Shaping a nanobody against a HigA family antidote protein

The target is an addiction module antidote protein of the HigA family from Candidatus Brocadiales, possibly a single domain of it. The binder is a nanobody of 122 residues. All structures and outcomes here are computed predictions, judged at the interface, and none is a measurement.

Target: MTRQPTHPGEILKEDVFPALKLKPSKAAEALQISRQYMSDILNCHKPLTPFLCLKVGKLAGNGPELWMNMQSKYNLWEAQQNRENQKILAGVPTLKDLESTLKG

Starting design: QVQLQESGGGSVQAGGSLKLSCAASGRTSSIKAMGWFRQAPGQDREFVATIYDLGITNYADSVKGRFTISRDNAKNTGYLQMNSLKPEDTAVYYCAASSVFLLLPGRGDNYWGQGTQVTVSS

This is the structural model for those sequences.
């Protein structure tokens, strides 16, 4: 994927919380997280964990899968952009490659 | 604004299939979520399925594994493929859309189609 996927924190900050007329401080209270952690989520500095996706999905009424799927796409893209990961991945064989080695 | 027009409804025997379409016109680039709700006589409107921008989907438990929602962004058209239909799927099916990542019943900012009847006979 050549384009960076949307971080779910951006959707919370710019779309969902405004549509619900929910200020970040009230959202943090409702989600039972610190205001600092809420800020980190909304500024896309930290991922939505699965449990946070459950809480956000319940609060917003749109389910946890939306949030988990967005976060997973972002995480995969982030891992793909990491140069050290790219070097390691180049050394991972396909099953076909591995089967050829085993026969030798 | 956004206008929605459903099509593809009709009558089918139990076990059969139907494909509903929802053509969107107007400010379609603003649509972040499209979905389907249904309403049987004497009952509240029930969530069926939603597809969000970027293709993420959500389904009601009652239709998981039988229904598939999809969207053709080039045609501004959403689809609901309904397989293994049961008499309890009989309802008026409404297409809905939202300009935000929320598509919930009772919100005043949803766009709605006029509905299409689906009837499943035993």
């Amino acid at each position: 994927m050549t384009r960076q996927p949307t971080h779910p924190g951006e959707i919370l900050k710019e779309d969902v919380f405004p549509a619900l007329k929910l200020k970040p401080s009230k959202a943090a209270e409702a989600l039972q997280i610190s205001r600092q952690y809420m800020s980190d989520i909304l500024n896309c500095h930290k991922p939505l964990t699965p449990f946070l996706c459950l809480k956000v999905g319940k609060l917003a009424g749109n389910g946890p899968e939306l949030w988990m799927n967005m976060q997973s796409k972002y995480n995969l893209w982030e891992a793909q952009q990491n140069r050290e990961n790219q070097k390691i991945l180049a050394g991972v064989p396909t099953l076909k490659d591995l089967e050829s080695t085993l026969k030798g | 604004q956004v206008q929605l027009q459903e099509s593809g409804g009709g009558s089918v025997q139990a076990g059969g299939s139907l494909k509903l379409s929802c053509a969107a016109s107007g400010r379609t680039s603003s649509i972040k979520a499209m979905g389907w709700f249904r309403q049987a006589p004497g009952q509240d409107r029930e969530f069926v399925a939603t597809i969000y921008d970027l293709g993420i989907t959500n389904y009601a438990d009652s239709v998981k594994g039988r229904f598939t929602i999809s969207r053709d962004n080039a045609k501004n058209t959403g689809y609901l493929q309904m397989n293994s239909l049961k008499p309890e799927d009989t309802a008026v099916y409404y297409c809905a859309a939202s300009s935000v990542f929320l598509l919930l019943p009772g919100r005043g900012d949803n766009y709605w189609g006029q509905g299409t009847q689906v009837t499943v006979s035993s």

Residues are numbered sequentially along each chain, with no antibody scheme. The starting design sits on a mostly helical surface using two loops. In CDR2, Tyr52 rests on target Leu66, Ile56 lies against Leu66, Asn69 and Met70, and the backbone of Leu54 hydrogen-bonds to Lys73. In CDR3, Val100 touches target Asp15 and Ala19, Phe101 meets Ile11, Asp15 and Asn62, Leu102 covers Val16 and Leu20, and Leu104 touches Gly61. Each step changes the incumbent, the best design so far, and is compared with it.

Step 1. Binder Phe101 lies against target Ile11 and Asp15, and its backbone hydrogen-bonds to Asp15 and Asn62. What does tryptophan in place of Phe101 do to affinity?

Prediction: It lowers it, and the incumbent stays. The variant finds no reliable pose, so there are no contacts to show why the larger ring fares worse in this design.

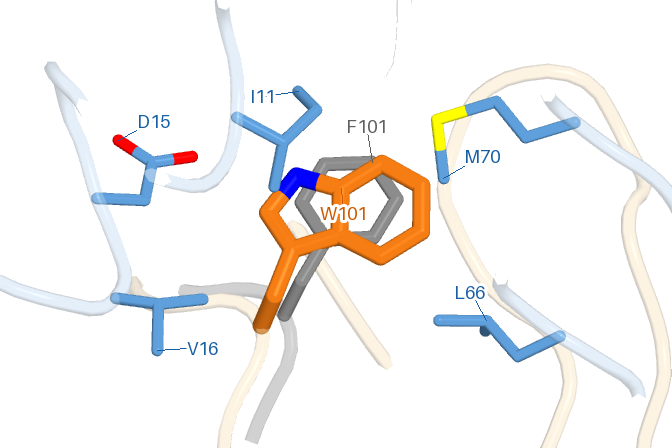
Tryptophan in place of Phe101 near target Ile11, Asp15, Val16, Leu66 and Met70, with the old side chain gray, the new one orange and the target's residues blue. Only one of the repeated predictions is pictured each time, with dashes for its possible hydrogen bonds; the text goes by what most predictions agree on, which may be fewer bonds.

Step 2. Phe101 is still in position against target Ile11 and Asp15. With isoleucine in its place, does binding go down?

Prediction: Yes, it goes down, and the change is dropped. The model cannot place the binder with confidence. Isoleucine is hydrophobic too, but its short, branched side chain may be a poor substitute for a flat ring.

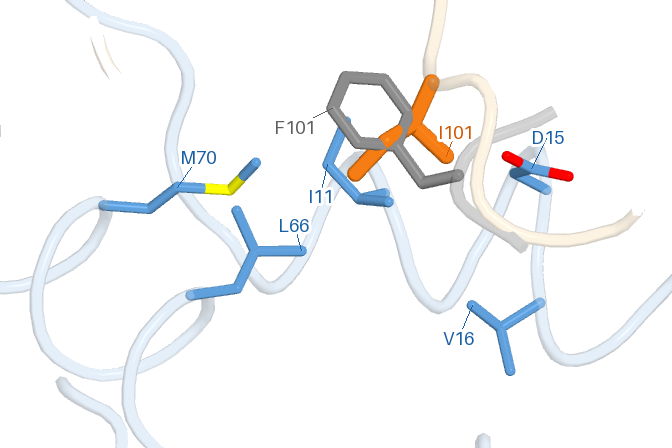
Isoleucine in place of Phe101, with target Ile11, Asp15, Val16, Leu66 and Met70.

Step 3. Binder Ile56 contacts target Leu66, Asn69 and Met70. What happens to binding with valine in place of Ile56?

Prediction: Binding probably stays level, and isoleucine remains. Valine, one carbon shorter, keeps Leu66 and Asn69 and trades Met70 for Glu65. Both side chains branch at the first carbon, which may make the swap easy.

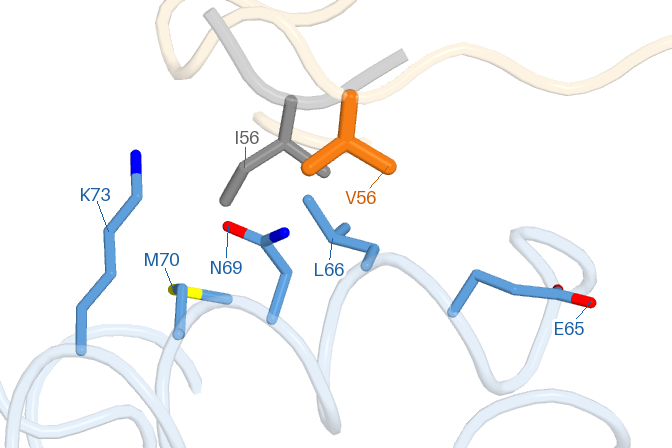
Valine in place of Ile56, with target Glu65, Leu66, Asn69, Met70 and Lys73.

Step 4. Return to the binder's ring against target Ile11 and Asp15. How does leucine in place of Phe101 affect affinity?

Prediction: It lowers it, so phenylalanine stays. Again no dependable pose emerges. With both leucine and isoleucine falling short, hydrophobicity alone seems insufficient here.

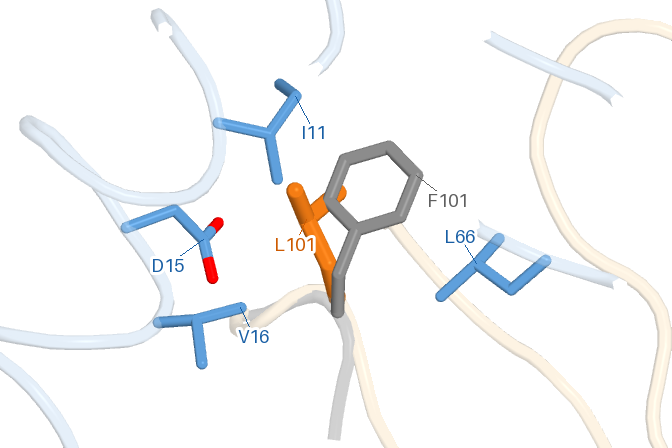
Leucine in place of Phe101, laid onto the earlier design's pose, with target Ile11, Asp15, Val16 and Leu66.

Step 5. Binder Ile56 rests on target Leu66, Asn69 and Met70, and binder Leu104 on Gly61. With leucine in place of Ile56 and lysine in place of Leu104, does binding weaken?

Prediction: Yes, it weakens, and neither change is kept. The pose becomes uncertain. Moving the branch at 56 or adding charge at 104 could be responsible, and this pair cannot tell them apart.

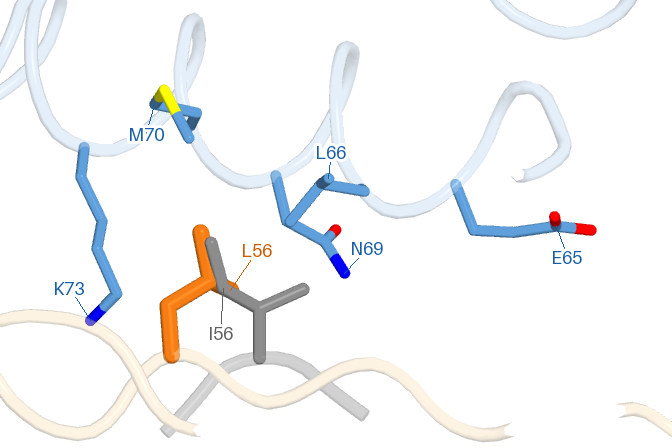
Leucine in place of Ile56, with target Glu65, Leu66, Asn69, Met70 and Lys73.

Step 6. Binder Leu54 holds target Lys73 through a backbone hydrogen bond. What becomes of binding with isoleucine in place of Leu54?

Prediction: Binding probably improves, and this becomes the incumbent. Ile54 gives up that bond and settles against target Met70, a natural hydrophobic partner. Elsewhere, binder Lys32 and Lys64 form salt bridges with target Asp15 and Glu65 respectively, and binder Asn58 hydrogen-bonds to the backbone of Asn62. The gain may therefore reflect a better seating of the whole binder.

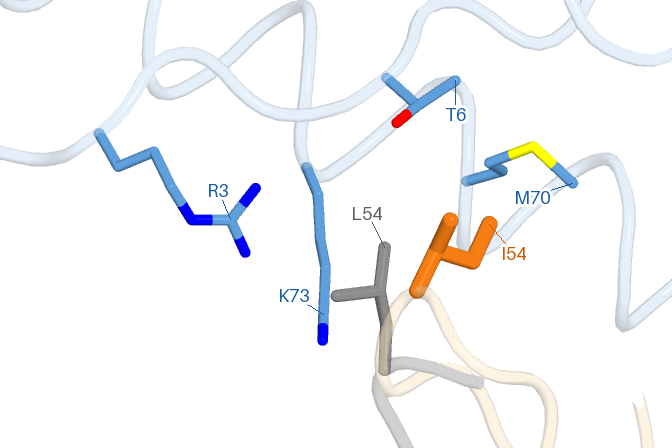
Isoleucine in place of Leu54, with target Arg3, Thr6, Met70 and Lys73.

Step 7. Binder Ile56 now touches target Lys73 as well as Leu66, Asn69 and Met70, while binder Pro105 has no lasting contact. What do leucine in place of Ile56 and glycine in place of Pro105 do to affinity?

Prediction: They lower it greatly, and both are dropped. No trustworthy pose is found. Leu56 has now appeared in two weaker designs, but never alone, and exchanging rigid proline for flexible glycine could also loosen CDR3.

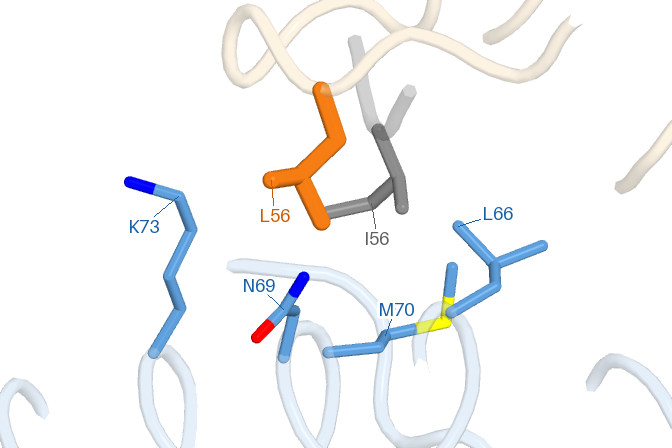
Leucine in place of Ile56, with target Leu66, Asn69, Met70 and Lys73.

Step 8. In the incumbent, binder Val100 leans on target Ala19. With asparagine in place of Val100, does binding go down?

Prediction: No, it rises a great deal, and Asn100 is carried forward. It still touches Ala19, while binder Asn58 loses its hydrogen bond and Phe101 loses a contact with target Met70. These contacts do not explain the gain. A compact polar side chain may simply suit a spot near charged Asp15.

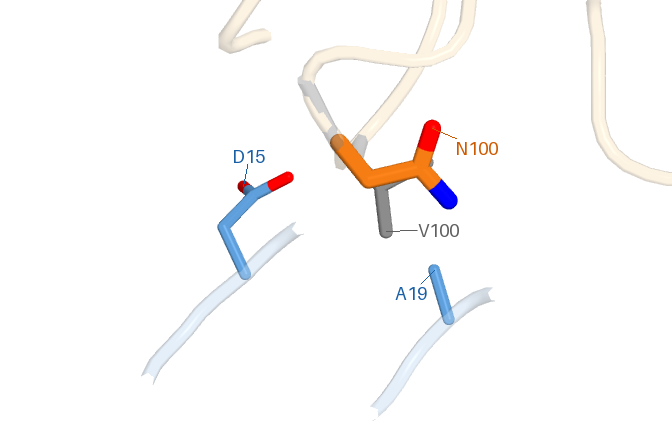
Asparagine in place of Val100, with target Asp15 and Ala19.

Step 9. Binder Phe101 now contacts target Ile11, Asp15 and Leu66 and keeps both backbone hydrogen bonds. Binder Gly106 has no regular partner. What happens to binding with tryptophan in place of Phe101 and serine in place of Gly106?

Prediction: Binding probably stays level, so the incumbent stands. Trp101 adds Met70 but loses the bond to Asn62, and Ser106 makes no lasting contact. Binder Tyr52 and Asn58 gain hydrogen bonds to target Asn62, and Asn58 reaches Leu66. The Lys32 salt bridge disappears, as do the contacts of Ile54 with Met70 and Ile56 with Asn69. Gains and losses seem to cancel, and comparison with step 1 suggests that tolerance of tryptophan depends on the rest of the binder.

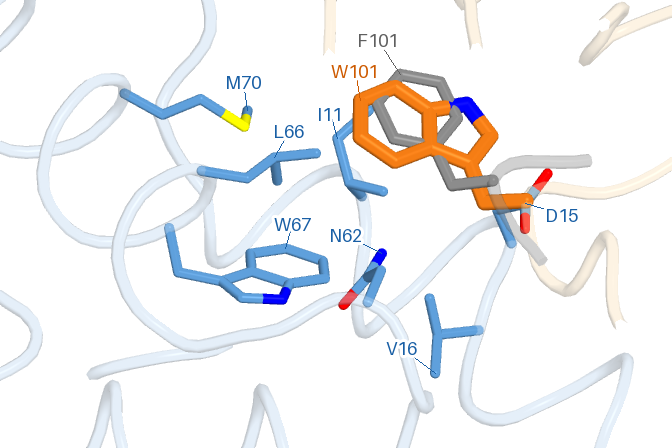
Tryptophan in place of Phe101, with target Ile11, Asp15, Val16, Asn62, Leu66, Trp67 and Met70.

Step 10. Binder Tyr59, in CDR2, makes no consistent contact with the target. What does phenylalanine in place of Tyr59 do to affinity?

Prediction: It leaves it about the same, and tyrosine stays. Phe59 is also out of contact, so the missing hydroxyl presumably had little to do at the interface.

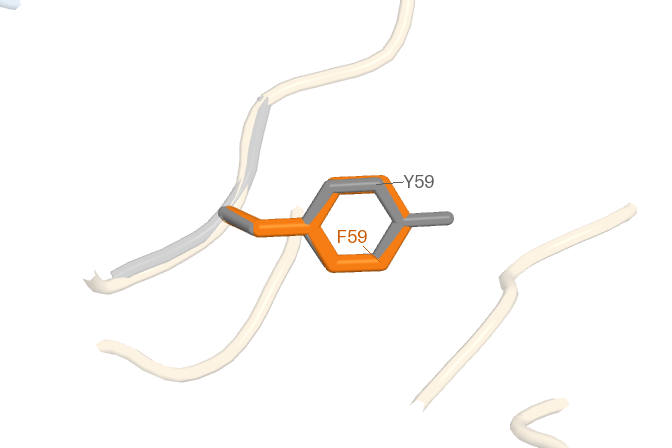
Phenylalanine in place of Tyr59, with no target residue close enough to draw.

Step 11. Binder Asn100 sits against target Ala19. With histidine in place of Asn100, does binding fall?

Prediction: Yes, it falls sharply, and Asn100 stays. His100 only grazes Asp15 and Ala19. Binder Phe101 regains Met70 but loses its bond to Asn62, Leu102 leaves Ala19, and Leu104 leaves Gly61. The bulkier ring appears to disturb the way CDR3 lies on the target.

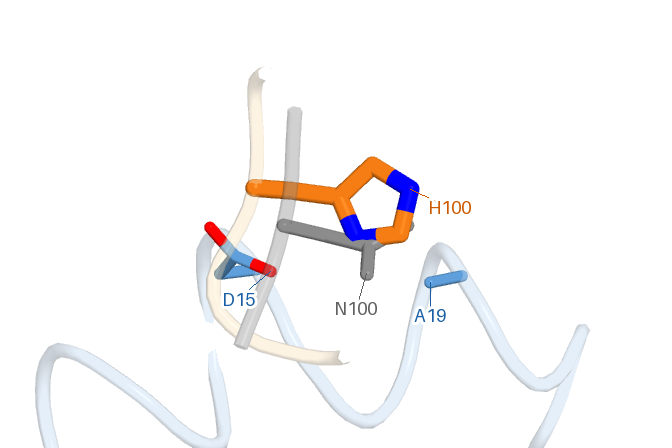
Histidine in place of Asn100, with target Asp15 and Ala19.

Step 12. Binder Ile54 rests on target Met70, and binder Ser99 just brushes Asp15. How does binding respond to threonine in place of Ile54 and tyrosine in place of Ser99?

Prediction: Binding probably deteriorates badly, and the pair is discarded. Thr54 only skims target Thr6 and Lys73, and Tyr99 hardly meets Asp15, though binder Asn58 recovers its bond to the Asn62 backbone. Lost hydrophobic contact with Met70 is a plausible cause, but the added bulk at 99 may matter too.

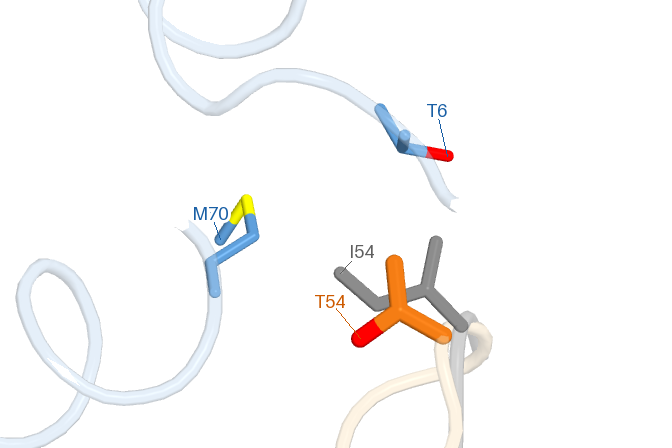
Threonine in place of Ile54, with target Thr6 and Met70.

Step 13. Binder Gly106 has no stable contact with the target. What does serine in place of Gly106, on its own, do to affinity?

Prediction: It leaves it essentially unchanged, and glycine remains. Ser106 finds no partner either. This suggests that serine was not hiding a large effect of tryptophan in step 9.

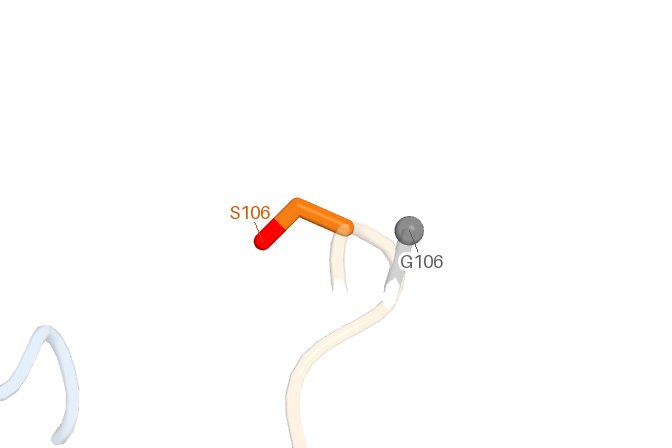
Serine in place of Gly106, with no target residue close enough to draw.

Step 14. Consider again the binder's contact with target Ala19. With tyrosine in place of Asn100, does binding go down?

Prediction: Yes, it drops steeply, and the incumbent holds. The binder has no convincing pose. Taken with histidine, this suggests that position 100 accommodates rings poorly.

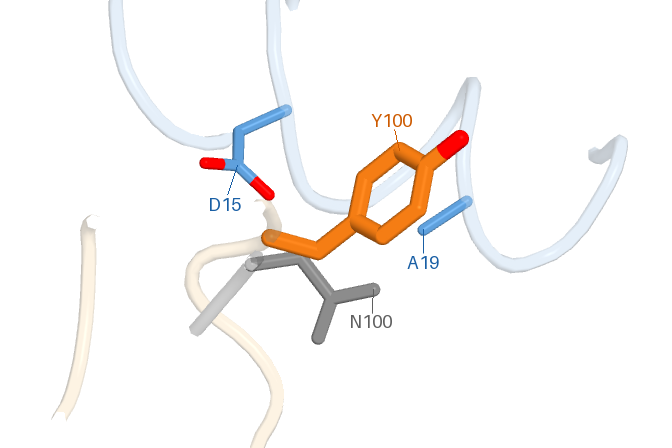
Tyrosine in place of Asn100, with target Asp15 and Ala19.

Step 15. Binder Thr57 lightly touches target Asn69, and binder Asn58 is at the edge of contact with Asn62 and Glu65. What happens to binding with valine in place of Thr57 and threonine in place of Asn58?

Prediction: Binding probably improves, and both changes join the incumbent. Val57 still only brushes Asn69, while Thr58 packs against Glu65 and Leu66. Threonine's methyl group could suit Leu66, but neither change is tried alone, so the credit belongs to the pair.

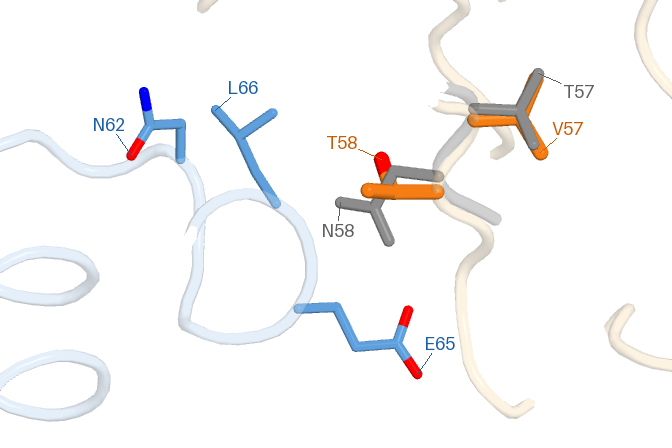
Threonine in place of Asn58 and valine in place of Thr57, with target Asn62, Glu65 and Leu66.

Step 16. Binder Tyr52 lies on target Leu66. What does histidine in place of Tyr52 do to affinity?

Prediction: It lowers it greatly, so tyrosine stays. The model gives no reliable placement. A smaller, more polar ring probably covers hydrophobic Leu66 less well.

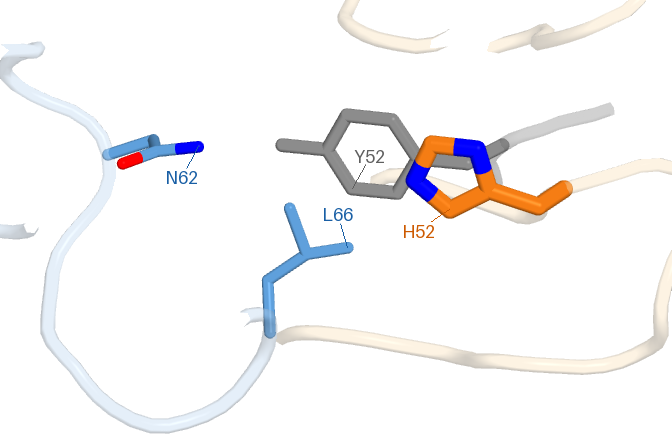
Histidine in place of Tyr52, with target Asn62 and Leu66.

Step 17. Binder Ile56 spans target Leu66, Asn69, Met70 and Lys73, and binder Asn100 meets Ala19. With asparagine in place of Ile56 and leucine in place of Asn100, does binding weaken?

Prediction: Yes, by a wide margin, and neither change is kept. The pose is again uncertain. An amide may be a poor partner for Leu66 and Met70, and leucine may forfeit whatever asparagine offers at 100. Their effects cannot be separated.

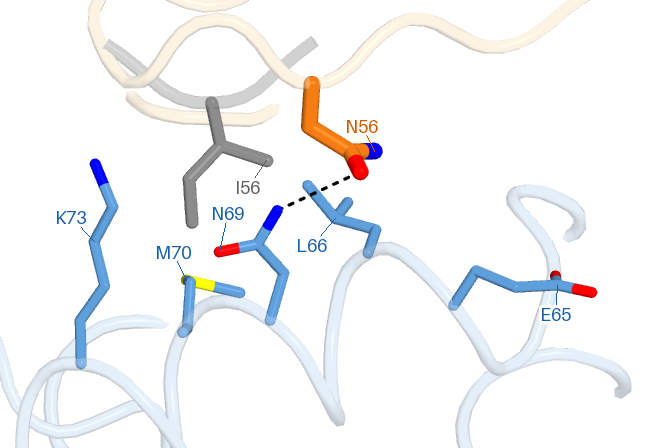
Asparagine in place of Ile56, with target Glu65, Leu66, Asn69, Met70 and Lys73.

The best design overall is that of step 15, which differs from the start by Ile54, Val57, Thr58 and Asn100. Its interface is modelled with confidence, and it is predicted to bind far better than the starting design.

Final design: QVQLQESGGGSVQAGGSLKLSCAASGRTSSIKAMGWFRQAPGQDREFVATIYDIGIVTYADSVKGRFTISRDNAKNTGYLQMNSLKPEDTAVYYCAASSNFLLLPGRGDNYWGQGTQVTVSS

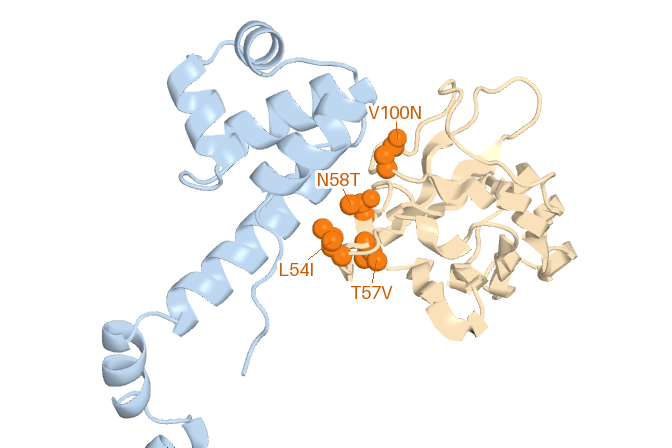
The whole final complex, with the target pale blue, the binder pale orange and the side chains that differ from the start as orange spheres.

On the target helix bearing Leu66 and Met70, the predictions favor hydrophobic cover from CDR2. That means tyrosine at binder position 52, isoleucine at 54, and isoleucine or possibly valine at 56. Val57 and Thr58 are favored together, with Thr58 against target Glu65 and Leu66. Salt bridges from binder Lys32 to Asp15 and Lys64 to Glu65 accompany this packing, though neither lysine is varied.

In CDR3, the predictions favor compact, polar asparagine at 100 beside target Ala19, and an aromatic ring at 101 against Ile11, Asp15 and Leu66, with phenylalanine the safer choice. In the final model, binder Leu102 covers target Val16, Ala19, Leu20 and Ala60, Leu104 meets Gly61 and Asn62, and Arg107 hydrogen-bonds to the backbone of Ala19. Modest changes at 59 and 106 make little difference.

The predictions argue against histidine at 52, histidine or tyrosine at 100, and leucine or isoleucine at 101. Threonine at 54, leucine or asparagine at 56, tyrosine at 99, leucine at 100, lysine at 104 and glycine at 105 also call for caution, though each is seen only alongside another change.